Redesigning a nanobody against gas vesicle protein K

The starting design is a 117-residue nanobody that lies along a largely helical surface of gas vesicle protein K from Haloferacales.

Target sequence, possibly one domain of the protein: MEPELRGELEMAADELVTELVDLGLAETGQGPPSTEYILGMMEVILYGMIDDQLSESEMMVLDGDQVVREVRQIVYRREDDVRTELNQHDGGSINDTTTKIFDS

Starting nanobody: EVQLVESGGGLVQPGGSLRLSCAASGGTDEREVEGWFRQAPGKEREFVAAIEARRLFTAYADSVKGRFTISADNSKNTAYLQMNSLKPEDTAVYYCAKPEIRLLADWGQGTLVTVSS

Computed backbone of the complex, before any changes:
Amino acid sequence: MEPELRGELEMAADELVTELVDLGLAETGQGPPSTEYILGMMEVILYGMIDDQLSESEMMVLDGDQVVREVRQIVYRREDDVRTELNQHDGGSINDTTTKIFDS
Amino acid sequence: EVQLVESGGGLVQPGGSLRLSCAASGGTDEREVEGWFRQAPGKEREFVAAIEARRLFTAYADSVKGRFTISADNSKNTAYLQMNSLKPEDTAVYYCAKPEIRLLADWGQGTLVTVSS
């Protein structure tokens, strides 16, 4: 994909780490978010950004398999960041509260 | 406001097939992306598949590649998930979503798929 578009997706992925974790933790009744859930949401959102930024004629000339590979690379590079963010929030919110109850 | 309604779930034997539907109403963005997620009992929600609405690309979780096919009918604002060669580990509530950076996710109520003898 074009370097400018890739750069925009990389920046969005960085911002989405915190945003998606915060929203996943706020979703009640859905169970706690996992790393895989957050990465899947990020992946779908990045596809939506590509769809929003490109005209139909630009979309029609894309190599769809390459787009999927590049988006997944961008997403997987943030896997450890997502896991760290979830552990920090779980430690300071739901899971941390549960752990402190058991520990104290 | 977009509403999503999943349907097509049910009880099926291992090796069987089901076709899930995700009907969207109130959606006006023809360039929307639709995703499928699932959650098995006692487990975390996971990604299954996604499609760009004009069908230029599709993505699948490794666990379902070659068995599941996602498609869309833009004239009906409906996405489909064809599930073949179903396994007991595919048992879950299946959800469709249109996660957007501004809306963050519109979830349906889900449709239960049970794969058991």

Numbering is sequential along each chain. The binder's framework residues F37, F47 and W107, with V33 in CDR1 and P99 in CDR3, cover a helical strip formed by target Y37, G40, M41, V44 and Y47. In CDR2, binder F57 rests against target Y47, G64, V67 and V68, while binder R54 forms a salt bridge with target D51. Framework R45 holds the target loop around Q30 and S34.

All structures and binding effects here are computed, not measured. Each mutant carries replacements in the binder and is compared with the incumbent, the best design so far.

1. Q: Is L56→M/P99→I predicted to strengthen or weaken binding? A: Neither; predicted binding stays about the same. In CDR3, isoleucine keeps proline's contacts with target M41 and V44 and adds I45. In CDR2, methionine loses leucine's hold on target M59. The gain and loss may offset each other.

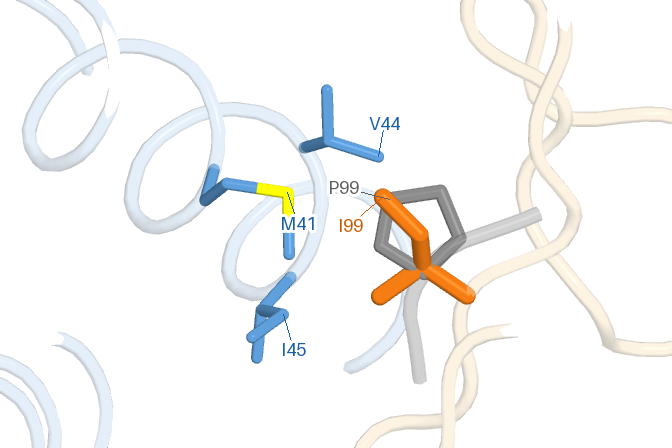
P99→I beside target M41, V44 and I45, with the old side chain gray, the new one orange and target residues blue. In every panel, a dashed line is a polar contact in that particular model; the discussion ignores those that don't recur across predictions.

2. Q: Does T58→L/L104→F improve predicted binding? A: No, it's roughly neutral. CDR2 position 58 only grazes target V68 with either side chain. In CDR3, phenylalanine settles against target M41 and V44, but binder P99 trades M41 for I45, so hydrophobic contact seems mostly redistributed.

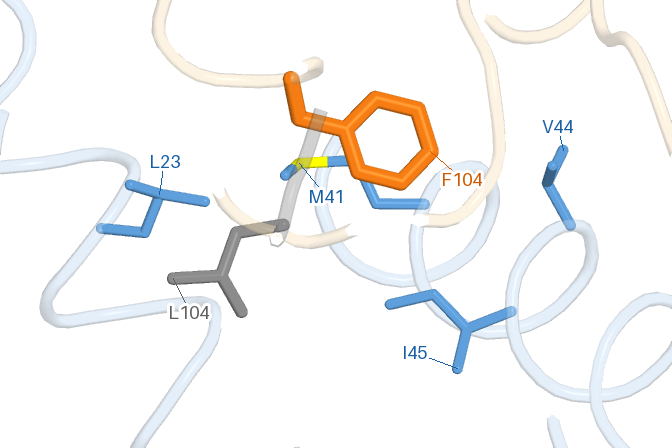
L104→F near target L23, M41, V44 and I45, with the old binder overlaid on the new pose.

3. Q: Can I order P99→I/I101→Y without worrying about losing binding? A: Yes, predicted binding holds steady. Both CDR3 positions give something up: 99 loses target V44, and 101 loses target L16. The binder shifts, and its R45 gains hydrogen bonds to the target backbone, which may compensate.

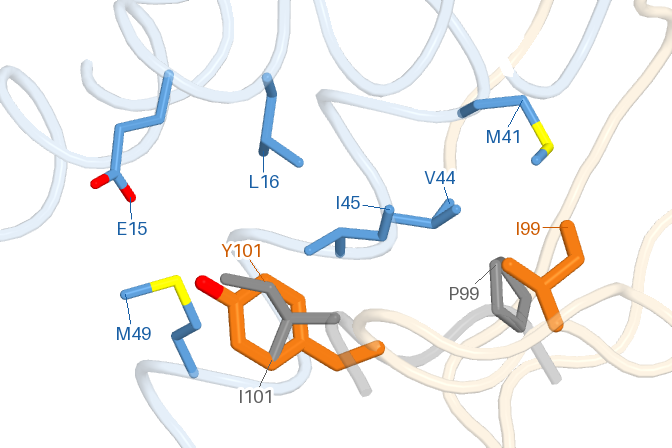
P99→I/I101→Y with target L16, M41, V44 and I45.

4. Q: Assume E32→R/I101→F is introduced. Is binding predicted to drop? A: No, it's predicted to rise, and this mutant becomes the incumbent. CDR1 position 32 loses its backbone hydrogen bond to target D51, but a positive charge may suit that acidic neighborhood better. Phenylalanine keeps target L16, while binder P99 picks up target I45. Neither replacement can be credited alone.

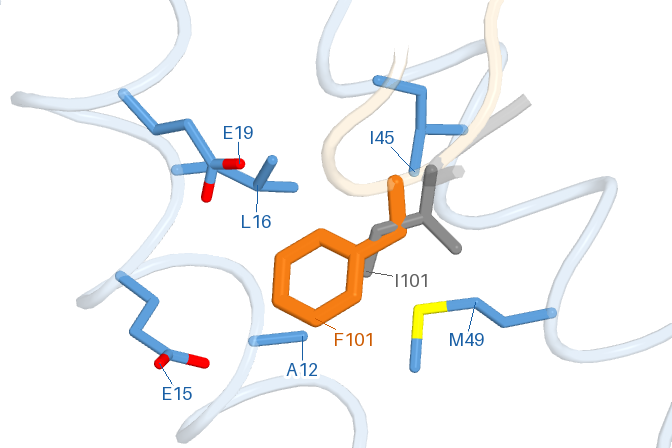
I101→F among target E15, L16, E19, I45 and M49.

5. Q: Is A50→P predicted to strengthen or weaken binding? A: Predicted to weaken it. The CDR2 alanine touches target Y47, and proline loses that contact. Proline also restricts the backbone and removes an amide hydrogen, which may disturb the start of the loop.

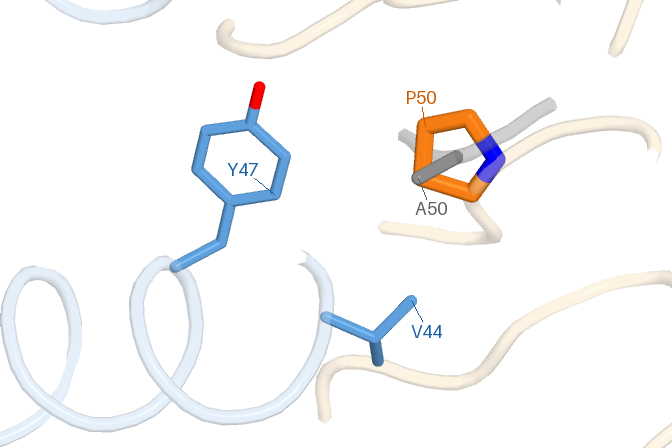
A50→P beside target V44 and Y47.

6. Q: Does A50→F improve predicted binding? A: No, it makes it worse. The ring reaches target V44 as well as Y47, but binder V33 loses target Y47 and G48. A rigid aromatic side chain may crowd out its neighbor here.

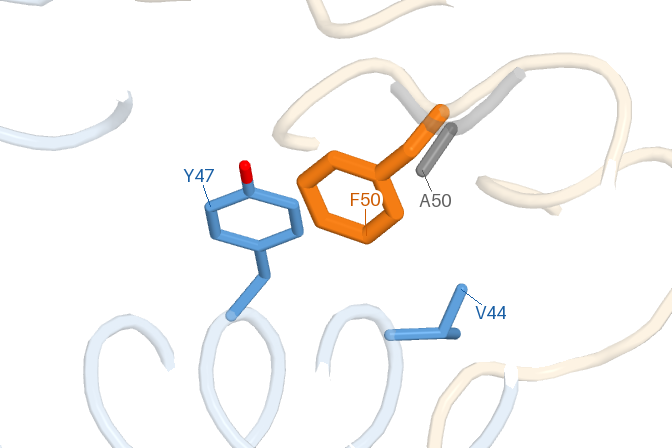
A50→F beside target V44 and Y47.

7. Q: Can I order F57→D/R102→Q without worrying about losing binding? A: No, predicted binding falls sharply, and the binder cannot be placed reliably. In the incumbent, F57 lies against target Y47, M59, G64, V67 and V68, whereas CDR3's R102 only brushes target E19. Putting a carboxylate on that greasy patch is the likelier cause.

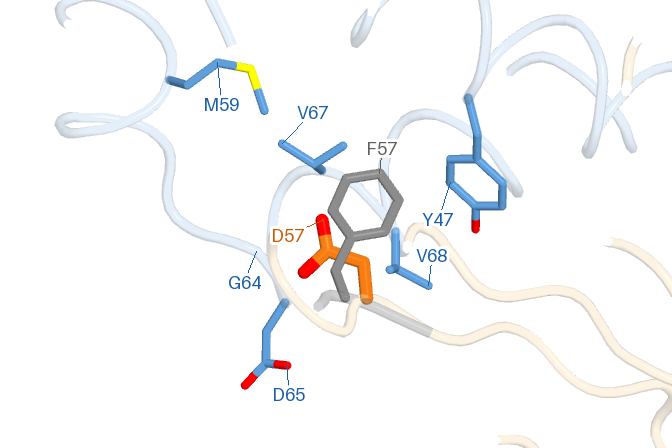
F57→D with target Y47, M59, G64, V67 and V68.

8. Q: Assume R54→P/F57→Y is introduced. Is binding predicted to drop? A: Yes, it is. Proline forfeits the CDR2 arginine's salt bridge to target D51 and its hydrogen bonds to the backbone of target D51 and L54. Tyrosine keeps most of phenylalanine's contacts but loses target V68. The missing polar anchor may matter more, though the two effects are not separated.

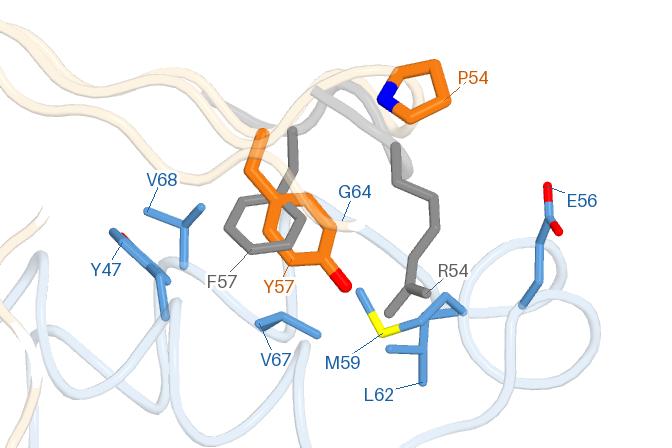
R54→P/F57→Y with target Y47, E56, M59, V67 and V68.

9. Q: Is A53→G predicted to strengthen or weaken binding? A: Neither; it stays about level. This CDR2 position makes no lasting target contact in either form. A salt bridge appears between binder R32 and target D52, without a clear benefit.

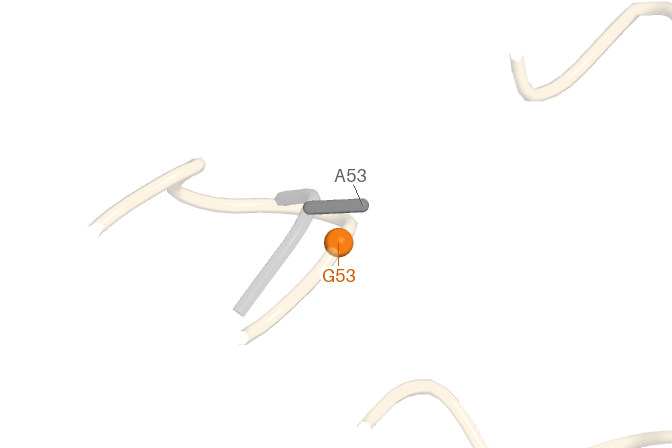
A53→G, with no target residue near enough to be drawn.

10. Q: Does L56→E improve predicted binding? A: Yes, and this mutant takes over as the incumbent. Neither the incumbent's leucine nor the glutamate touches the target consistently, so contacts do not explain the gain. A polar side chain may simply suit this CDR2 position better.

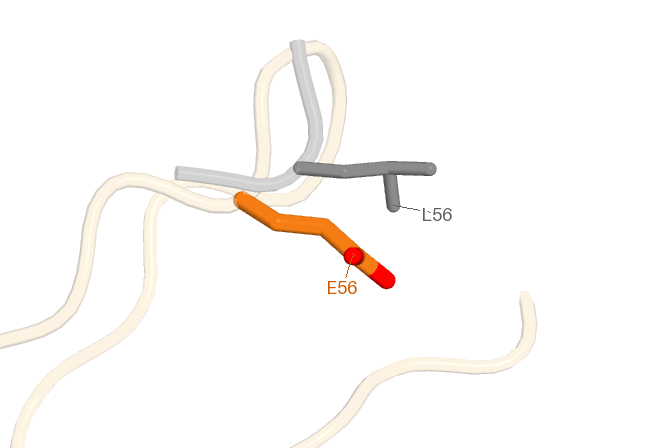
L56→E, with no target residue within drawing range.

11. Q: Can I order G35→L/R102→N without worrying about losing binding? A: No, binding is expected to drop steeply, and no dependable complex emerges. The incumbent's R102 has no stable target contact, while its G35, in CDR1, sits just off target V44. There may be no room for leucine there, although the pairing leaves this uncertain.

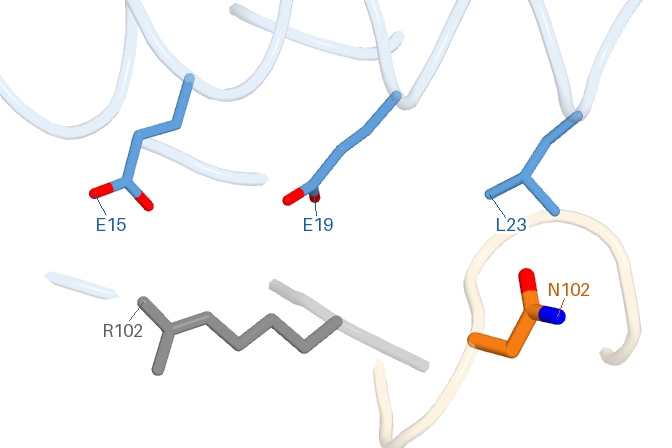
R102→N near target E15, E19 and L23, with the mutant overlaid on the earlier pose.

12. Q: Assume F57→V/P99→L is introduced. Is binding predicted to drop? A: Yes, greatly, and the binder's position becomes uncertain. The replacements alter two hydrophobic contacts at once: F57 on target Y47, G64, V67 and V68, and P99 on target V44. Either could be responsible.

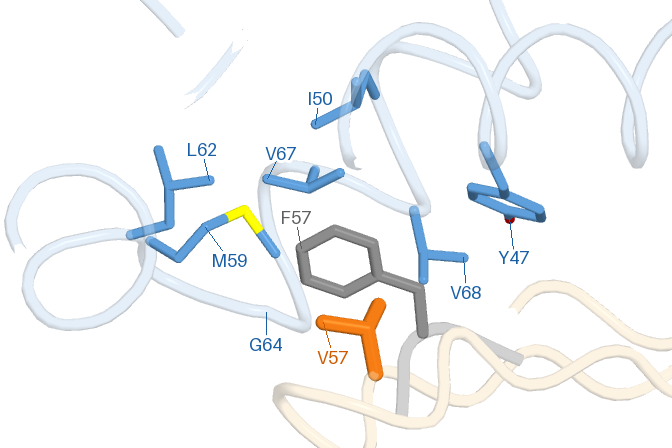
F57→V with target Y47, G64, V67 and V68.

13. Q: Is P99→L alone predicted to strengthen or weaken binding? A: Predicted to weaken it greatly. Proline sits against target V44, but leucine only skims M41 and V44. Binder V33 and F37 also lose target G48 and G40, respectively. Since isoleucine is tolerated in earlier mutants, leucine's particular shape may be the problem, more than the loss of proline.

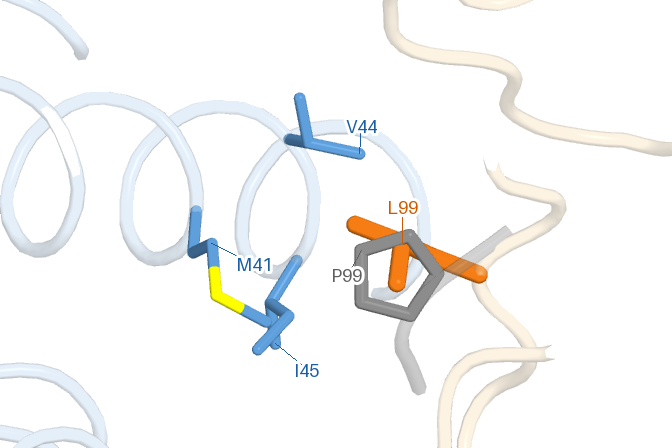
P99→L beside target M41, V44 and I45.

14. Q: Does F57→V/L104→W improve predicted binding? A: No, it makes it far worse. Tryptophan extends leucine's contact with target L23 to G24, E27 and Y37, and hydrogen-bonds to E27. Valine, however, scarcely reaches the patch that phenylalanine covers. The new CDR3 contacts apparently cannot make up for that loss.

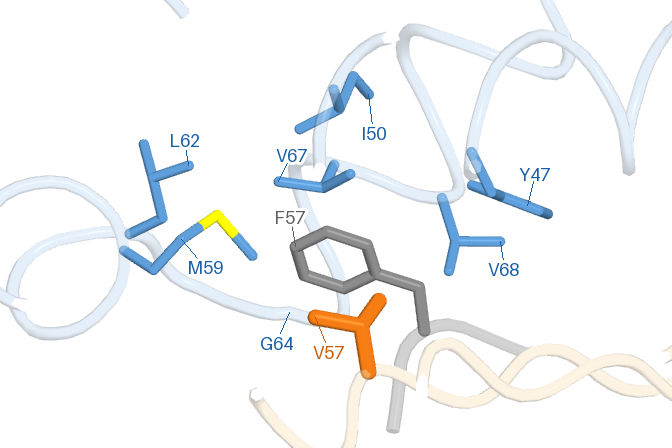
F57→V facing target Y47, M59, G64, V67 and V68.

15. Q: Can I order A50→L/R55→K without worrying about losing binding? A: Yes, predicted binding improves greatly, making this the incumbent. Where alanine only grazes target V44, leucine meets E43, V44 and Y47, perhaps fitting more easily than a rigid ring. In CDR2, lysine keeps arginine's contacts with target M59, M60 and L62, with one hydrogen bond moving from the M59 backbone to that of M60. The gain belongs to the pair.

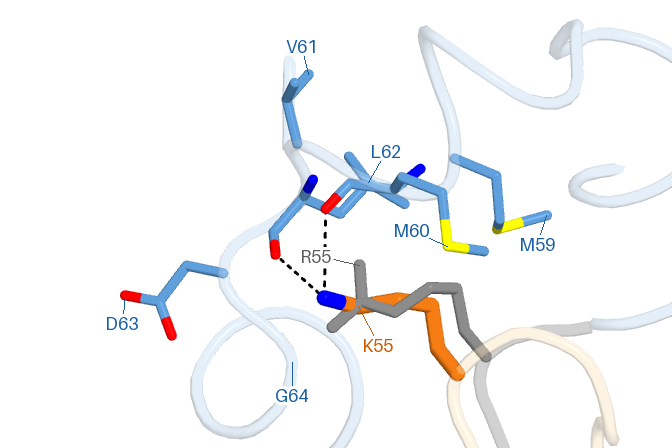
R55→K beside target M59, M60 and L62.

16. Q: Assume K55→Y/P99→L is introduced. Is binding predicted to drop? A: Yes, by a wide margin. Tyrosine touches target D51 and M59 but loses lysine's hydrogen bonds to the M60 and L62 backbone. Position 99 moves from target G48 to V44. P99→L is already damaging alone, so tyrosine's share is unclear.

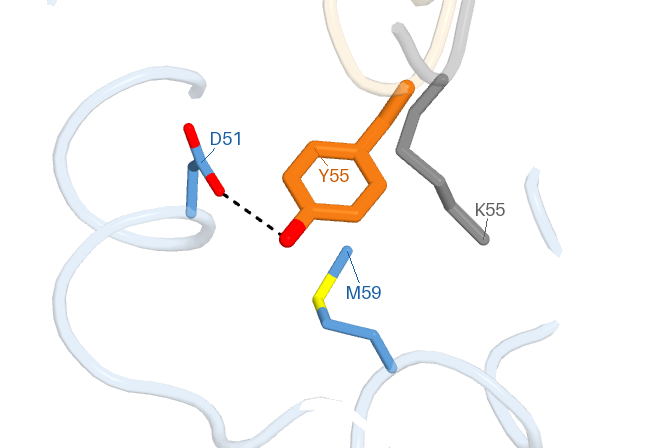
K55→Y near target D51 and M59, with the old binder overlaid on the new pose.

17. Q: Is G35→E/P99→L predicted to strengthen or weaken binding? A: Predicted to weaken it severely, leaving no trustworthy binding arrangement. Glutamate puts bulk and charge where glycine lies close to target V44, which is plausibly unfavorable. Yet replacing P99, here against target G48, with leucine could account for the drop by itself.

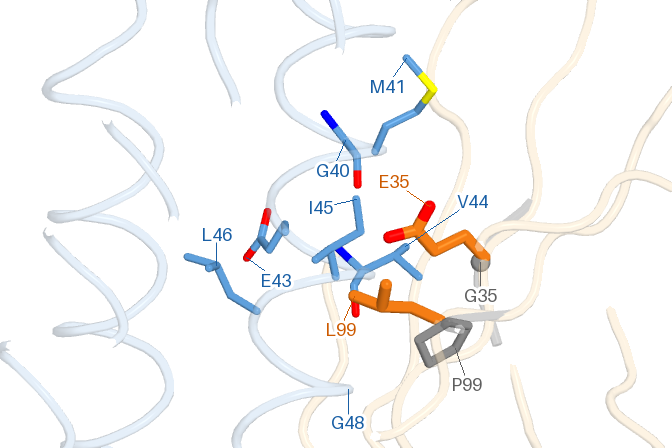
G35→E/P99→L near target G40, M41, V44 and G48, with the mutant overlaid on the earlier pose.

18. Q: Does D29→S/L104→V improve predicted binding? A: No, it worsens it. CDR1 position 29 stays clear of the target. The incumbent's L104 rests on target M41, V44 and I45, whereas the shorter valine ends up by L23 and E27. Leaving the hydrophobic strip is the likely cost.

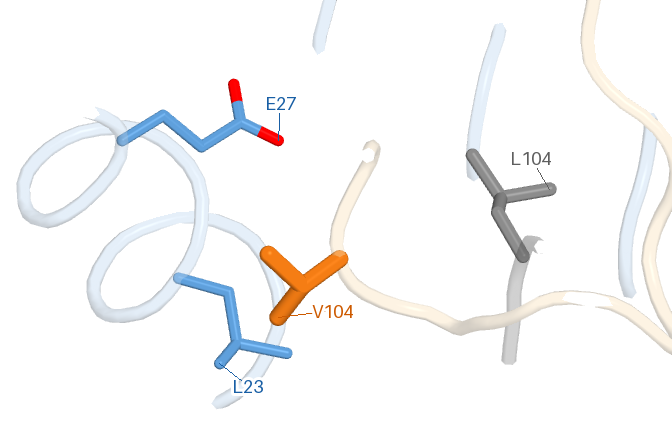
L104→V near target L23 and E27, with the old binder overlaid on the new pose.

The best design overall is mutant 15, which carries E32→R/A50→L/R55→K/L56→E/I101→F. Its interface is modelled with confidence, and it is predicted to bind far better than the starting design.

Final sequence: EVQLVESGGGLVQPGGSLRLSCAASGGTDERRVEGWFRQAPGKEREFVALIEARKEFTAYADSVKGRFTISADNSKNTAYLQMNSLKPEDTAVYYCAKPEFRLLADWGQGTLVTVSS

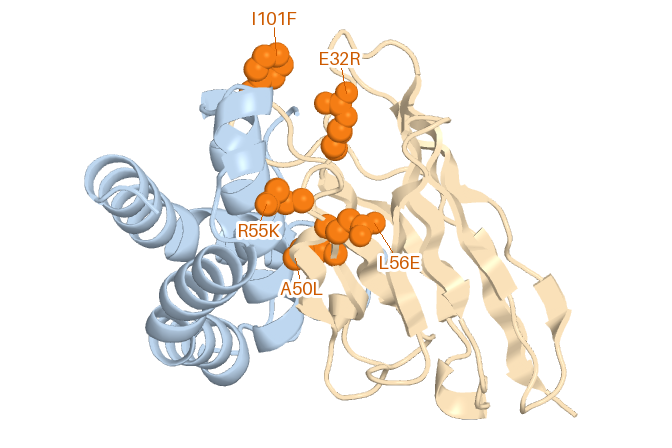
The final complex, with the target pale blue, the binder pale orange and side chains that differ from the start as orange spheres.

For this target, the predictions favor hydrophobic cover along the helix from Y37 to G48, supplied by binder V33, F37, L50, P99 and L104. They also favor phenylalanine at binder 57, against target Y47, G64, V67 and V68. Every mutant that replaces it fares worse, though each carries a second replacement.

Around that core, the predictions favor basic side chains: binder R31 for target D52, R54 for target D51, K55 for the target M60 and L62 backbone, and R45 for target E27 and the adjoining loop. Glutamate at binder 56 helps without a steady contact, and R32 and F101 are supported as a pair.

The clearest replacements to avoid are leucine at binder 99 and proline or phenylalanine at 50. With less certainty, the predictions also argue for keeping glycine at 35 and against shortening the side chain at 104.